Substitutions in a nanobody directed at an EthD domain-containing protein

The target is an EthD domain-containing protein from Actinomycetes. Its site combines helical segments with neighboring strands and presents both hydrophobic and charged side chains.

Target sequence: MPKLIGLFHRKDGLSAAEFRDYYENHHAPFAMSHFAHLFASYTRNYVDAPYADDGAPSHHDGVDVVTEIVFHDESAMHEMFAMAEQDPSLRGAIAADEAAFMNREANRILLVTDHESSAGPGPAEY

Starting nanobody sequence: QVKLEESGGGSVQTGGSLRLTCAASGRLSFDLAIGWFRQAPGKEREFVSGISFIGRPFGYADSVKGRFTISRDNAKNTVDLQMNSLKPEDTAIYYCAAGFGGFYDTDEDDYDYWGQGTQVTVSS

Folding the sequences together gives this model.
Amino acid sequence: MPKLIGLFHRKDGLSAAEFRDYYENHHAPFAMSHFAHLFASYTRNYVDAPYADDGAPSHHDGVDVVTEIVFHDESAMHEMFAMAEQDPSLRGAIAADEAAFMNREANRILLVTDHESSAGPGPAEY
Amino acid sequence: QVKLEESGGGSVQTGGSLRLTCAASGRLSFDLAIGWFRQAPGKEREFVSGISFIGRPFGYADSVKGRFTISRDNAKNTVDLQMNSLKPEDTAIYYCAAGFGGFYDTDEDDYDYWGQGTQVTVSS
Repeated sequence: MPKLIGLFHRKDGLSAAEFRDYYENHHAPFAMSHFAHLFASYTRNYVDAPYADDGAPSHHDGVDVVTEIVFHDESAMHEMFAMAEQDPSLRGAIAADEAAFMNREANRILLVTDHESSAGPGPAEY
Repeated sequence: QVKLEESGGGSVQTGGSLRLTCAASGRLSFDLAIGWFRQAPGKEREFVSGISFIGRPFGYADSVKGRFTISRDNAKNTVDLQMNSLKPEDTAIYYCAAGFGGFYDTDEDDYDYWGQGTQVTVSS
């Protein structure tokens, strides 16, 4: 199953809470309304970023969310791109919604191949 | 930041072929869509063809359909435009451009990085 990883950064001026609120309540529902039938899973992993020892955000450019999209198959992934290619209004709406809460220039999207180890039996119980 | 360099331009007779290459370097470029644009003398720059980072061609201008083929080699970080059956109307400066966001547009305003351009001249 093809998998995309999004490494996304919040727009300047947004708090982490504002960023998460927009993603969960606006952008994710928007994406689901168009593409849910193509997704085997859609996960937003918000980074519990370590701050400096005083609790302030550090100066490094941290990723704010790691988004995972797993498609049912290669055809489903290609269909998402085809829908955006064939509909300039949809493509524009996606870009505008991203620009509302993301720093798009900092964002990265990766096409990945998963490798998984078998789960262990868990901690021993006495 | 991304740096784009075009190569492969030149002069050819009508019916000939050229292969343009756009080489991307700098920071991560594998999440970029690449578009080819061209500008003929006295005309506005126009979209020619584009390809996504997953290697899916997303468009061809009507005037080049069936004659031009776009392709991508992620191992080399290059995008090629194979131009066959060239006509005098194809004479232009050809530019490659790169855009973010996973989805791409035929509008030049959505592309953030541009190469310097390469001249293609098709004589009668």

All structures and binding effects described here are computed predictions, not measurements. Numbering is sequential along each chain and follows no antibody scheme. Residues belong to the binder unless marked as the target's. Each variant is made from the template, the best design so far, and its substitutions are carried forward only if it improves on that design.

Variant 1. With phenylalanine 30 to isoleucine and arginine 56 to tyrosine in place, the target is predicted to be engaged less well than by the template. Phe30 originally touches target Leu110, while Arg56 touches target Ala82 and forms a salt bridge with target Glu85. Tyrosine cannot supply that charge, but the variant has no reliable binding geometry, so the cause is uncertain.

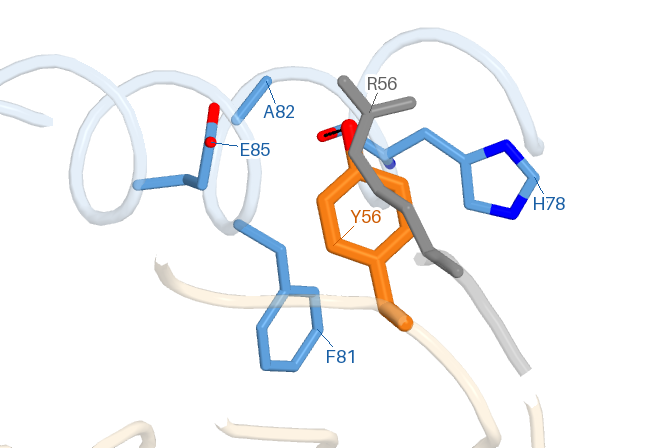
Arginine 56 to tyrosine beside target His78, Phe81, Ala82 and Glu85, with the old side chain gray, the new one orange and target residues blue. Each close-up shows one of several predicted models, with close polar atoms joined by dashes; the text counts only contacts that most of the models share.

Variant 2. For the binder carrying arginine 56 to asparagine, tyrosine 104 to tryptophan and aspartate 105 to serine, the modelled association is disfavored relative to the template. The salt-bridge partners of target Glu85 and Arg91 are both removed, and the ring that lay against target Phe81 and Glu85 is enlarged. Any of these changes may contribute, as the new contacts cannot be assigned.

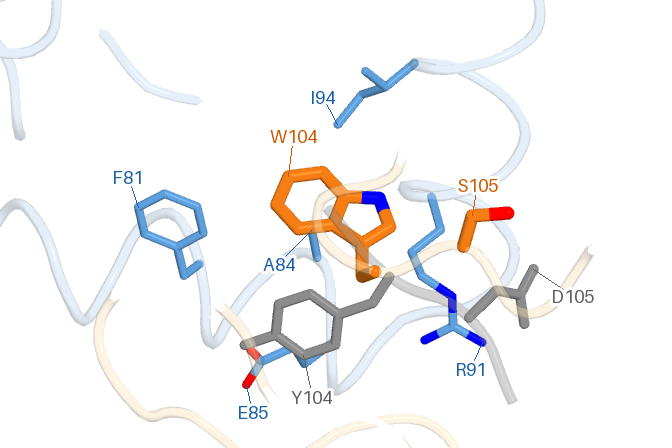
Tyrosine 104 to tryptophan and aspartate 105 to serine, with target Phe81, Glu85 and Arg91.

Variant 3. The predicted effect of arginine 56 to valine and phenylalanine 100 to asparagine on binding, judged against the template, is a reduction. Losing the charge paired with target Glu85 or the ring resting on target Glu105 could explain this, although the binder's placement is unresolved.

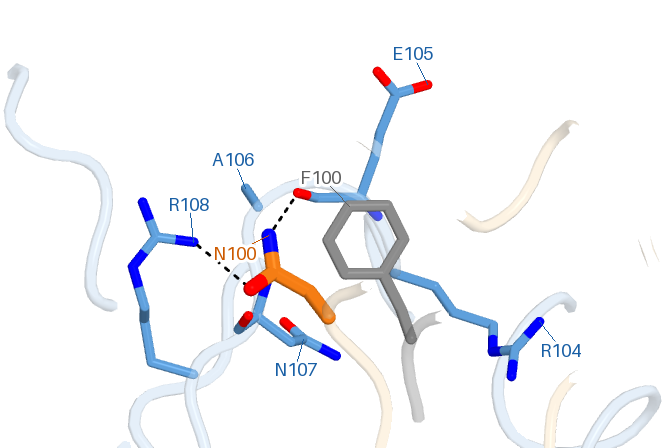
Phenylalanine 100 to asparagine, with target Arg104, Glu105 and Asn107.

Variant 4. With phenylalanine 100 to leucine, glycine 102 to isoleucine and threonine 106 to proline in place, predicted engagement is better than with the template. Leu100 reaches target Arg104 as well as Glu105, Ile102 packs against target Phe81 and Ile109, which glycine only grazed, and Pro106 brushes target Arg91. Better hydrophobic filling plausibly outweighs the loss of the Arg56 salt bridge and the Phe58 contact with target Glu85, though no substitution is tested alone. This variant becomes the template.

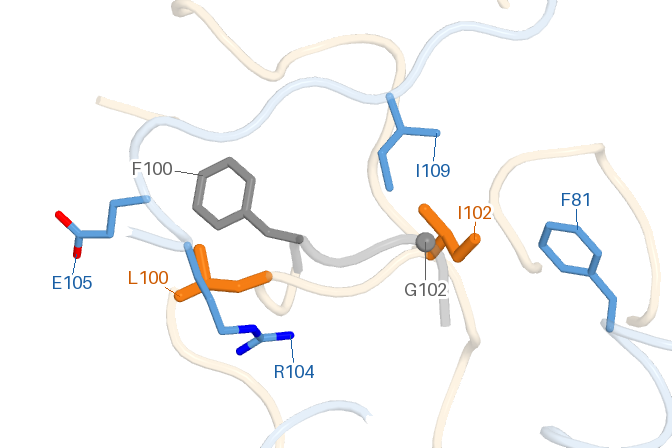
Phenylalanine 100 to leucine and glycine 102 to isoleucine, with target Phe81, Arg104, Glu105 and Ile109.

Variant 5. For the binder carrying leucine 28 to phenylalanine and proline 57 to threonine, the computed association is favored over the template. Position 28 loses its contact with target Arg108. In CDR2, Thr57 touches target His78 and Phe81 and hydrogen-bonds to target Glu85, a bond proline cannot donate. Arg56 now pairs with target Glu74, and the Tyr104 backbone bonds to target Glu85. These polar contacts may underlie the gain, and both substitutions are kept.

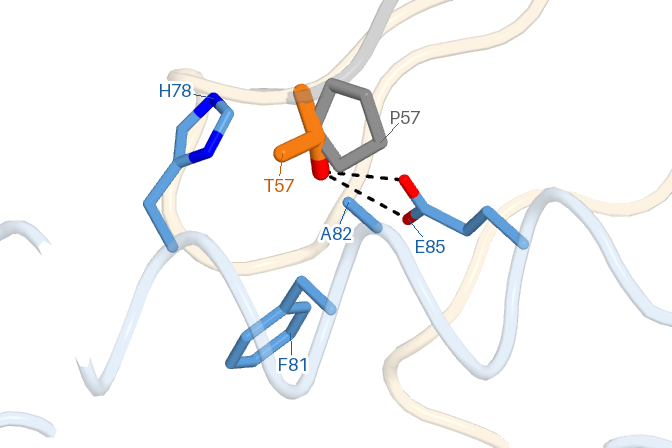
Proline 57 to threonine, with target His78, Phe81 and Glu85.

Variant 6. The expected effect of isoleucine 54 to leucine and tyrosine 104 to phenylalanine is a reduction in binding relative to the template. Position 54 exchanges target Met77 and Phe81 for Leu111, while Phe104 still touches target Glu85 but loses the backbone hydrogen bond. Either change could loosen the fit on the helical surface.

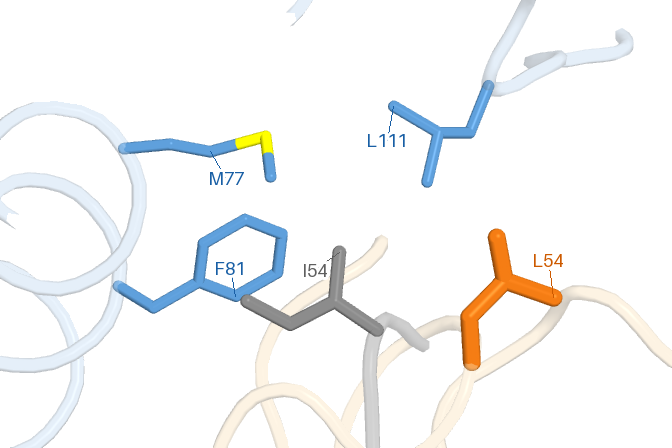
Isoleucine 54 to leucine, with target Met77, Phe81 and Leu111.

Variant 7. With arginine 56 to threonine, phenylalanine 58 to threonine and tyrosine 104 to phenylalanine in place, modelled engagement is worse than with the template. Thr56 trades the salt bridge to target Glu74 for a hydrogen bond to target His78, possibly a poor exchange. Position 58 has no persistent contact before or after, and Phe104 preserves the contacts of tyrosine.

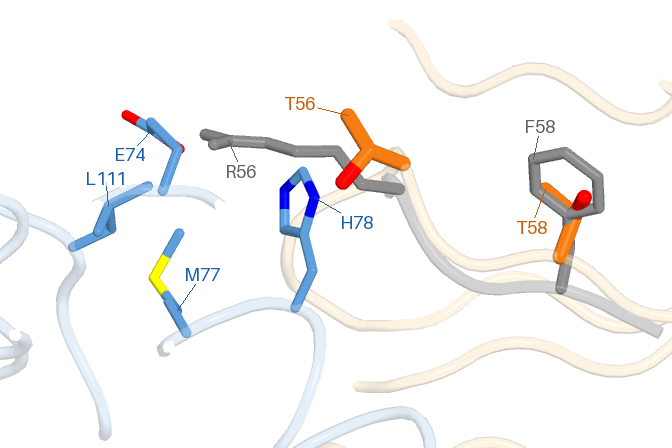
Arginine 56 to threonine and phenylalanine 58 to threonine, with target Glu74, Met77 and His78.

Variant 8. For the binder carrying phenylalanine 53 to leucine and phenylalanine 103 to glutamate, the predicted association is strongly disfavored relative to the template. Phe103 sits among target Met80, Phe81, Ala84, Glu85 and Ile94. Glu103 leaves this largely hydrophobic patch and pairs with target Arg104, but lies near the like charge of target Glu98. Leu53 exchanges target Leu110 and Leu111 for Phe81, and the binder shifts. Lost hydrophobic burial is a likely cause.

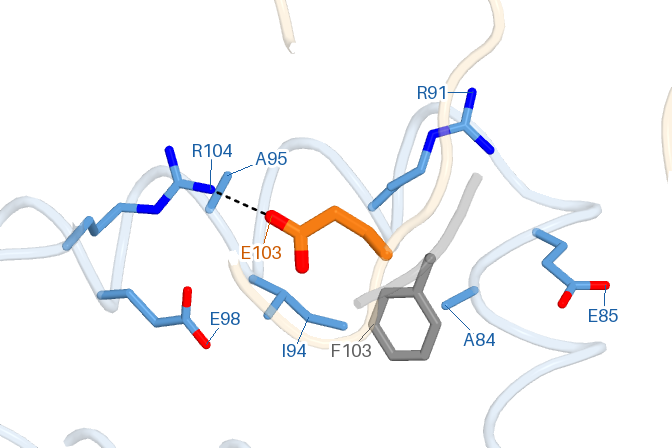
Phenylalanine 103 to glutamate, with target Ala84, Arg91, Ile94, Glu98 and Arg104.

Variant 9. The computed effect of serine 29 to tyrosine and arginine 56 to methionine on binding, judged against the template, is a reduction. Neither residue at position 29 contacts the target consistently. Met56 rests on target His78 but cannot form the salt bridge to target Glu74, suggesting that a long side chain does not make up for the charge.

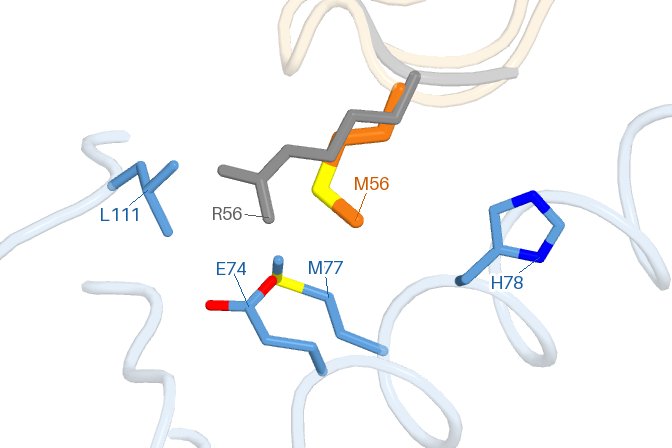
Arginine 56 to methionine, with target Glu74 and His78.

Variant 10. With leucine 32 to lysine and phenylalanine 53 to methionine in place, the target is predicted to be engaged better than by the template. In CDR1, Lys32 hydrogen-bonds to the backbone of target Asn107, where leucine made no lasting contact. Met53 keeps target Ile109 but gives up Leu110 and Leu111. Meanwhile, Ile54 gains target Leu111 and Asp31 forms a salt bridge with target Arg108. Added polar anchoring along the strand may explain the gain, and both substitutions enter the template.

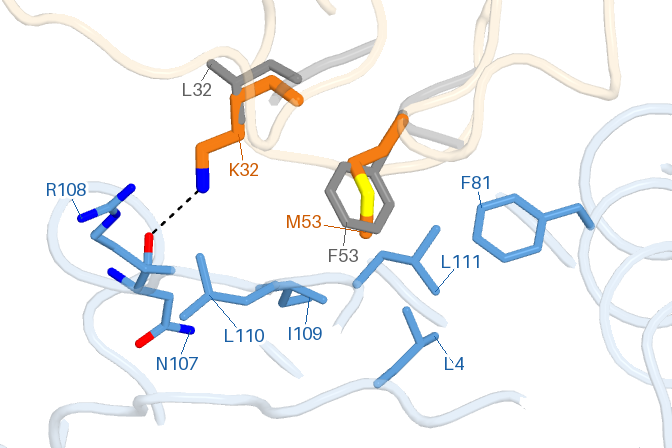
Phenylalanine 53 to methionine and leucine 32 to lysine, with target Asn107, Arg108, Ile109 and Leu111.

Variant 11. For the binder carrying serine 52 to asparagine and isoleucine 54 to leucine, the modelled association is disfavored relative to the template. Asn52 adds a hydrogen bond to target Glu85, and Leu54 swaps target Leu111 for His78. However, Arg56 loses its salt bridge and Thr57 its packing, so the new bond may come at the expense of neighboring CDR2 contacts.

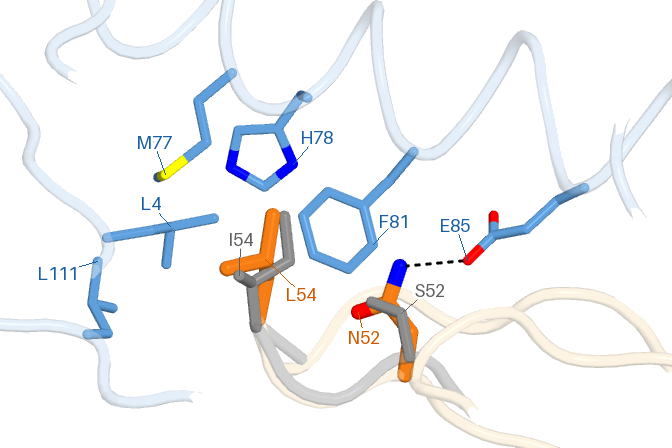
Isoleucine 54 to leucine and serine 52 to asparagine, with target His78, Phe81, Glu85 and Leu111.

Variant 12. The predicted effect of serine 52 to asparagine and phenylalanine 58 to threonine is weaker binding than the template's. Position 58 remains without a stable contact. Asn52 again bonds to target Glu85, while Thr57 loses its own bond to that residue and its packing against target His78 and Phe81. The larger asparagine may displace Thr57.

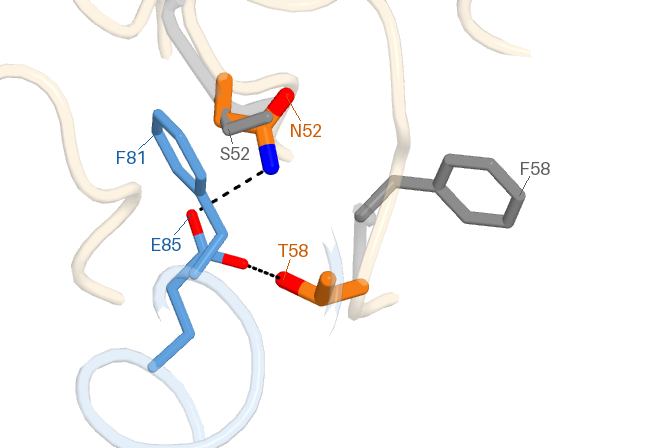
Serine 52 to asparagine and phenylalanine 58 to threonine, with target Phe81 and Glu85.

Variant 13. With phenylalanine 58 to threonine and tyrosine 104 to phenylalanine in place, computed engagement is poorer than with the template. Contacts at both positions are unchanged, and Met53 even gains target Leu4 and Leu110. The contacts do not explain this result.

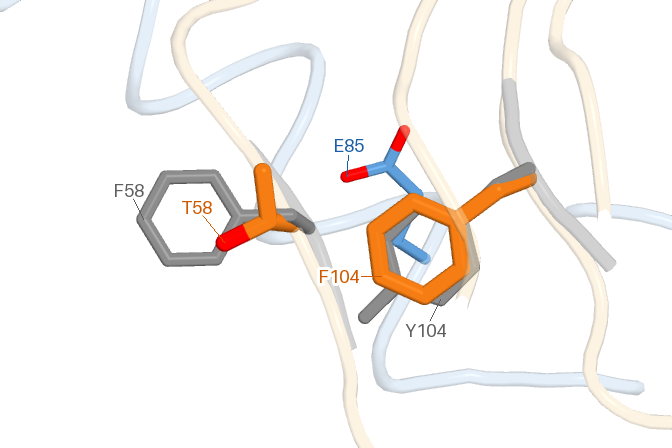
Tyrosine 104 to phenylalanine and phenylalanine 58 to threonine, with target Glu85.

Variant 14. For the binder carrying isoleucine 54 to leucine and phenylalanine 58 to threonine, the expected association is strongly disfavored relative to the template. Leu54 moves from target Leu111 to His78, and Thr58 adds no lasting contact. Thr57 loses target His78 and its hydrogen bond to target Glu85, and Phe103 loses target Arg91. A disturbed CDR2 is plausible, but the size of the drop is not fully explained.

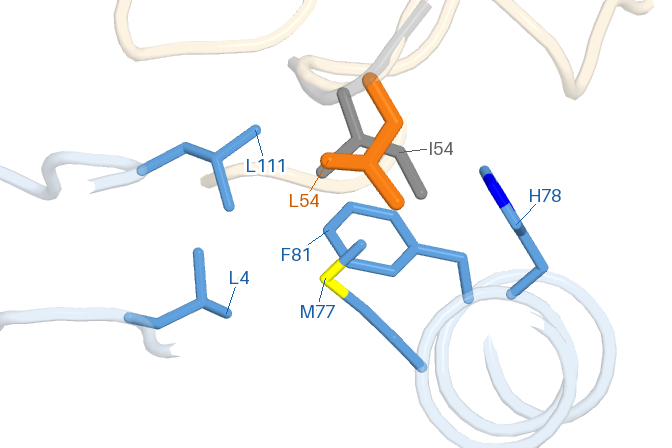
Isoleucine 54 to leucine, with target Met77, His78, Phe81 and Leu111.

Variant 15. The modelled effect of phenylalanine 28 to threonine, serine 52 to asparagine and tyrosine 104 to phenylalanine on binding, judged against the template, is a reduction. Contacts at positions 28 and 104 do not change. Asn52 bonds to target Glu85, but Ile54, Arg56 and Thr57 lose target Leu111, Glu74 and His78, respectively, again suggesting a cost spread across CDR2.

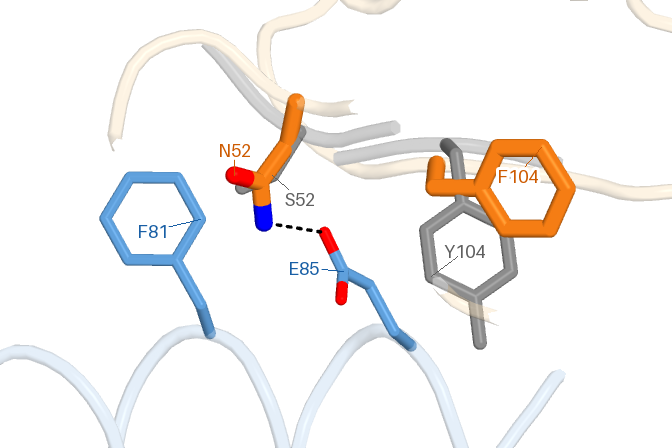
Tyrosine 104 to phenylalanine and serine 52 to asparagine, with target Phe81 and Glu85.

Variant 16. With phenylalanine 28 to threonine and aspartate 110 to glutamate in place, the target is predicted to be engaged about as well as by the template. Thr28 only grazes target Arg108, and binder position 110 makes no regular contact in either form. Both positions appear peripheral, and the template is retained.

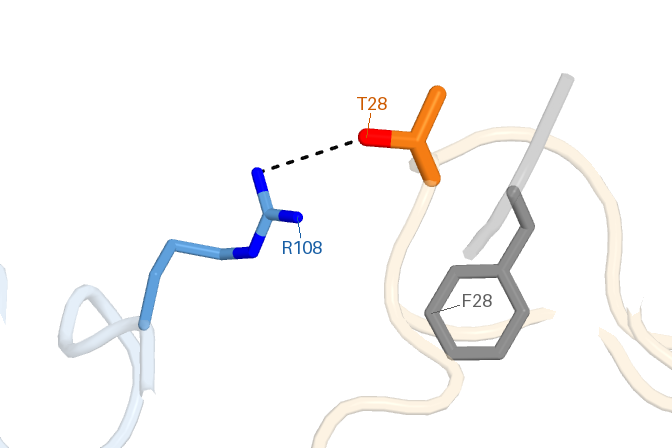
Phenylalanine 28 to threonine, with target Arg108.

Variant 17. For the binder carrying serine 52 to asparagine, isoleucine 54 to leucine and threonine 57 to proline, the computed association is disfavored relative to the template. Pro57 keeps none of the contacts of threonine, Leu54 trades target Leu111 for His78, and Arg56 parts from target Glu74. The bond from Asn52 to target Glu85 apparently does not compensate.

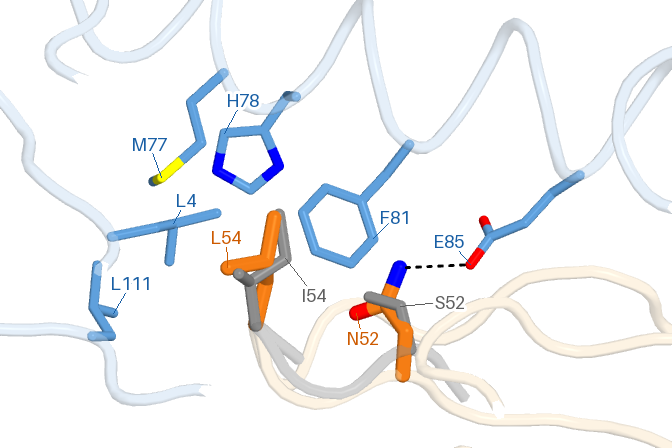
Isoleucine 54 to leucine and serine 52 to asparagine, with target Met77, His78, Phe81 and Glu85.

The best design overall is variant 10, which also carries the substitutions of variants 4 and 5. It is predicted to bind far better than the starting nanobody, and its interface is modelled with confidence.

Final sequence: QVKLEESGGGSVQTGGSLRLTCAASGRFSFDKAIGWFRQAPGKEREFVSGISMIGRTFGYADSVKGRFTISRDNAKNTVDLQMNSLKPEDTAIYYCAAGLGIFYDPDEDDYDYWGQGTQVTVSS

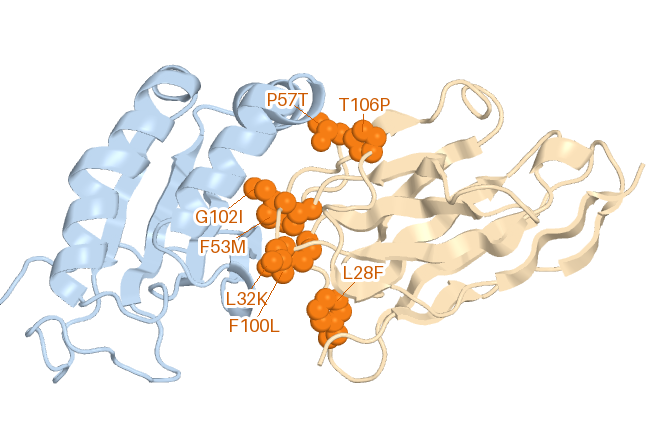
The whole final complex, with the target pale blue, the binder pale orange and side chains that differ from the start as orange spheres.

The predictions favor a hydrophobic center built around target Phe81. It comprises an aromatic ring at binder position 103, isoleucines at 54 and 102 bridging helix and strand, and a small serine at 52. Met53 rests on target Ile109, and Leu100 on target Arg104 and Glu105. Around this center they favor complementary polar groups: Asp31, Arg56 and Asp105 pair with target Arg108, Glu74 and Arg91, respectively. Hydrogen bonds join Lys32 to the backbone of target Asn107, Thr57 and the Tyr104 backbone to target Glu85, and Tyr113 to target Glu105.

The predictions disfavor designs with an acidic residue at 103, an uncharged residue at 56, asparagine at 52, leucine at 54, threonine at 58, or another aromatic in place of Tyr104. Each of these appears only alongside other substitutions, so its individual cost is an inference. In CDR2 especially, the predictions favor preserving existing contacts over adding a hydrogen bond that unsettles them.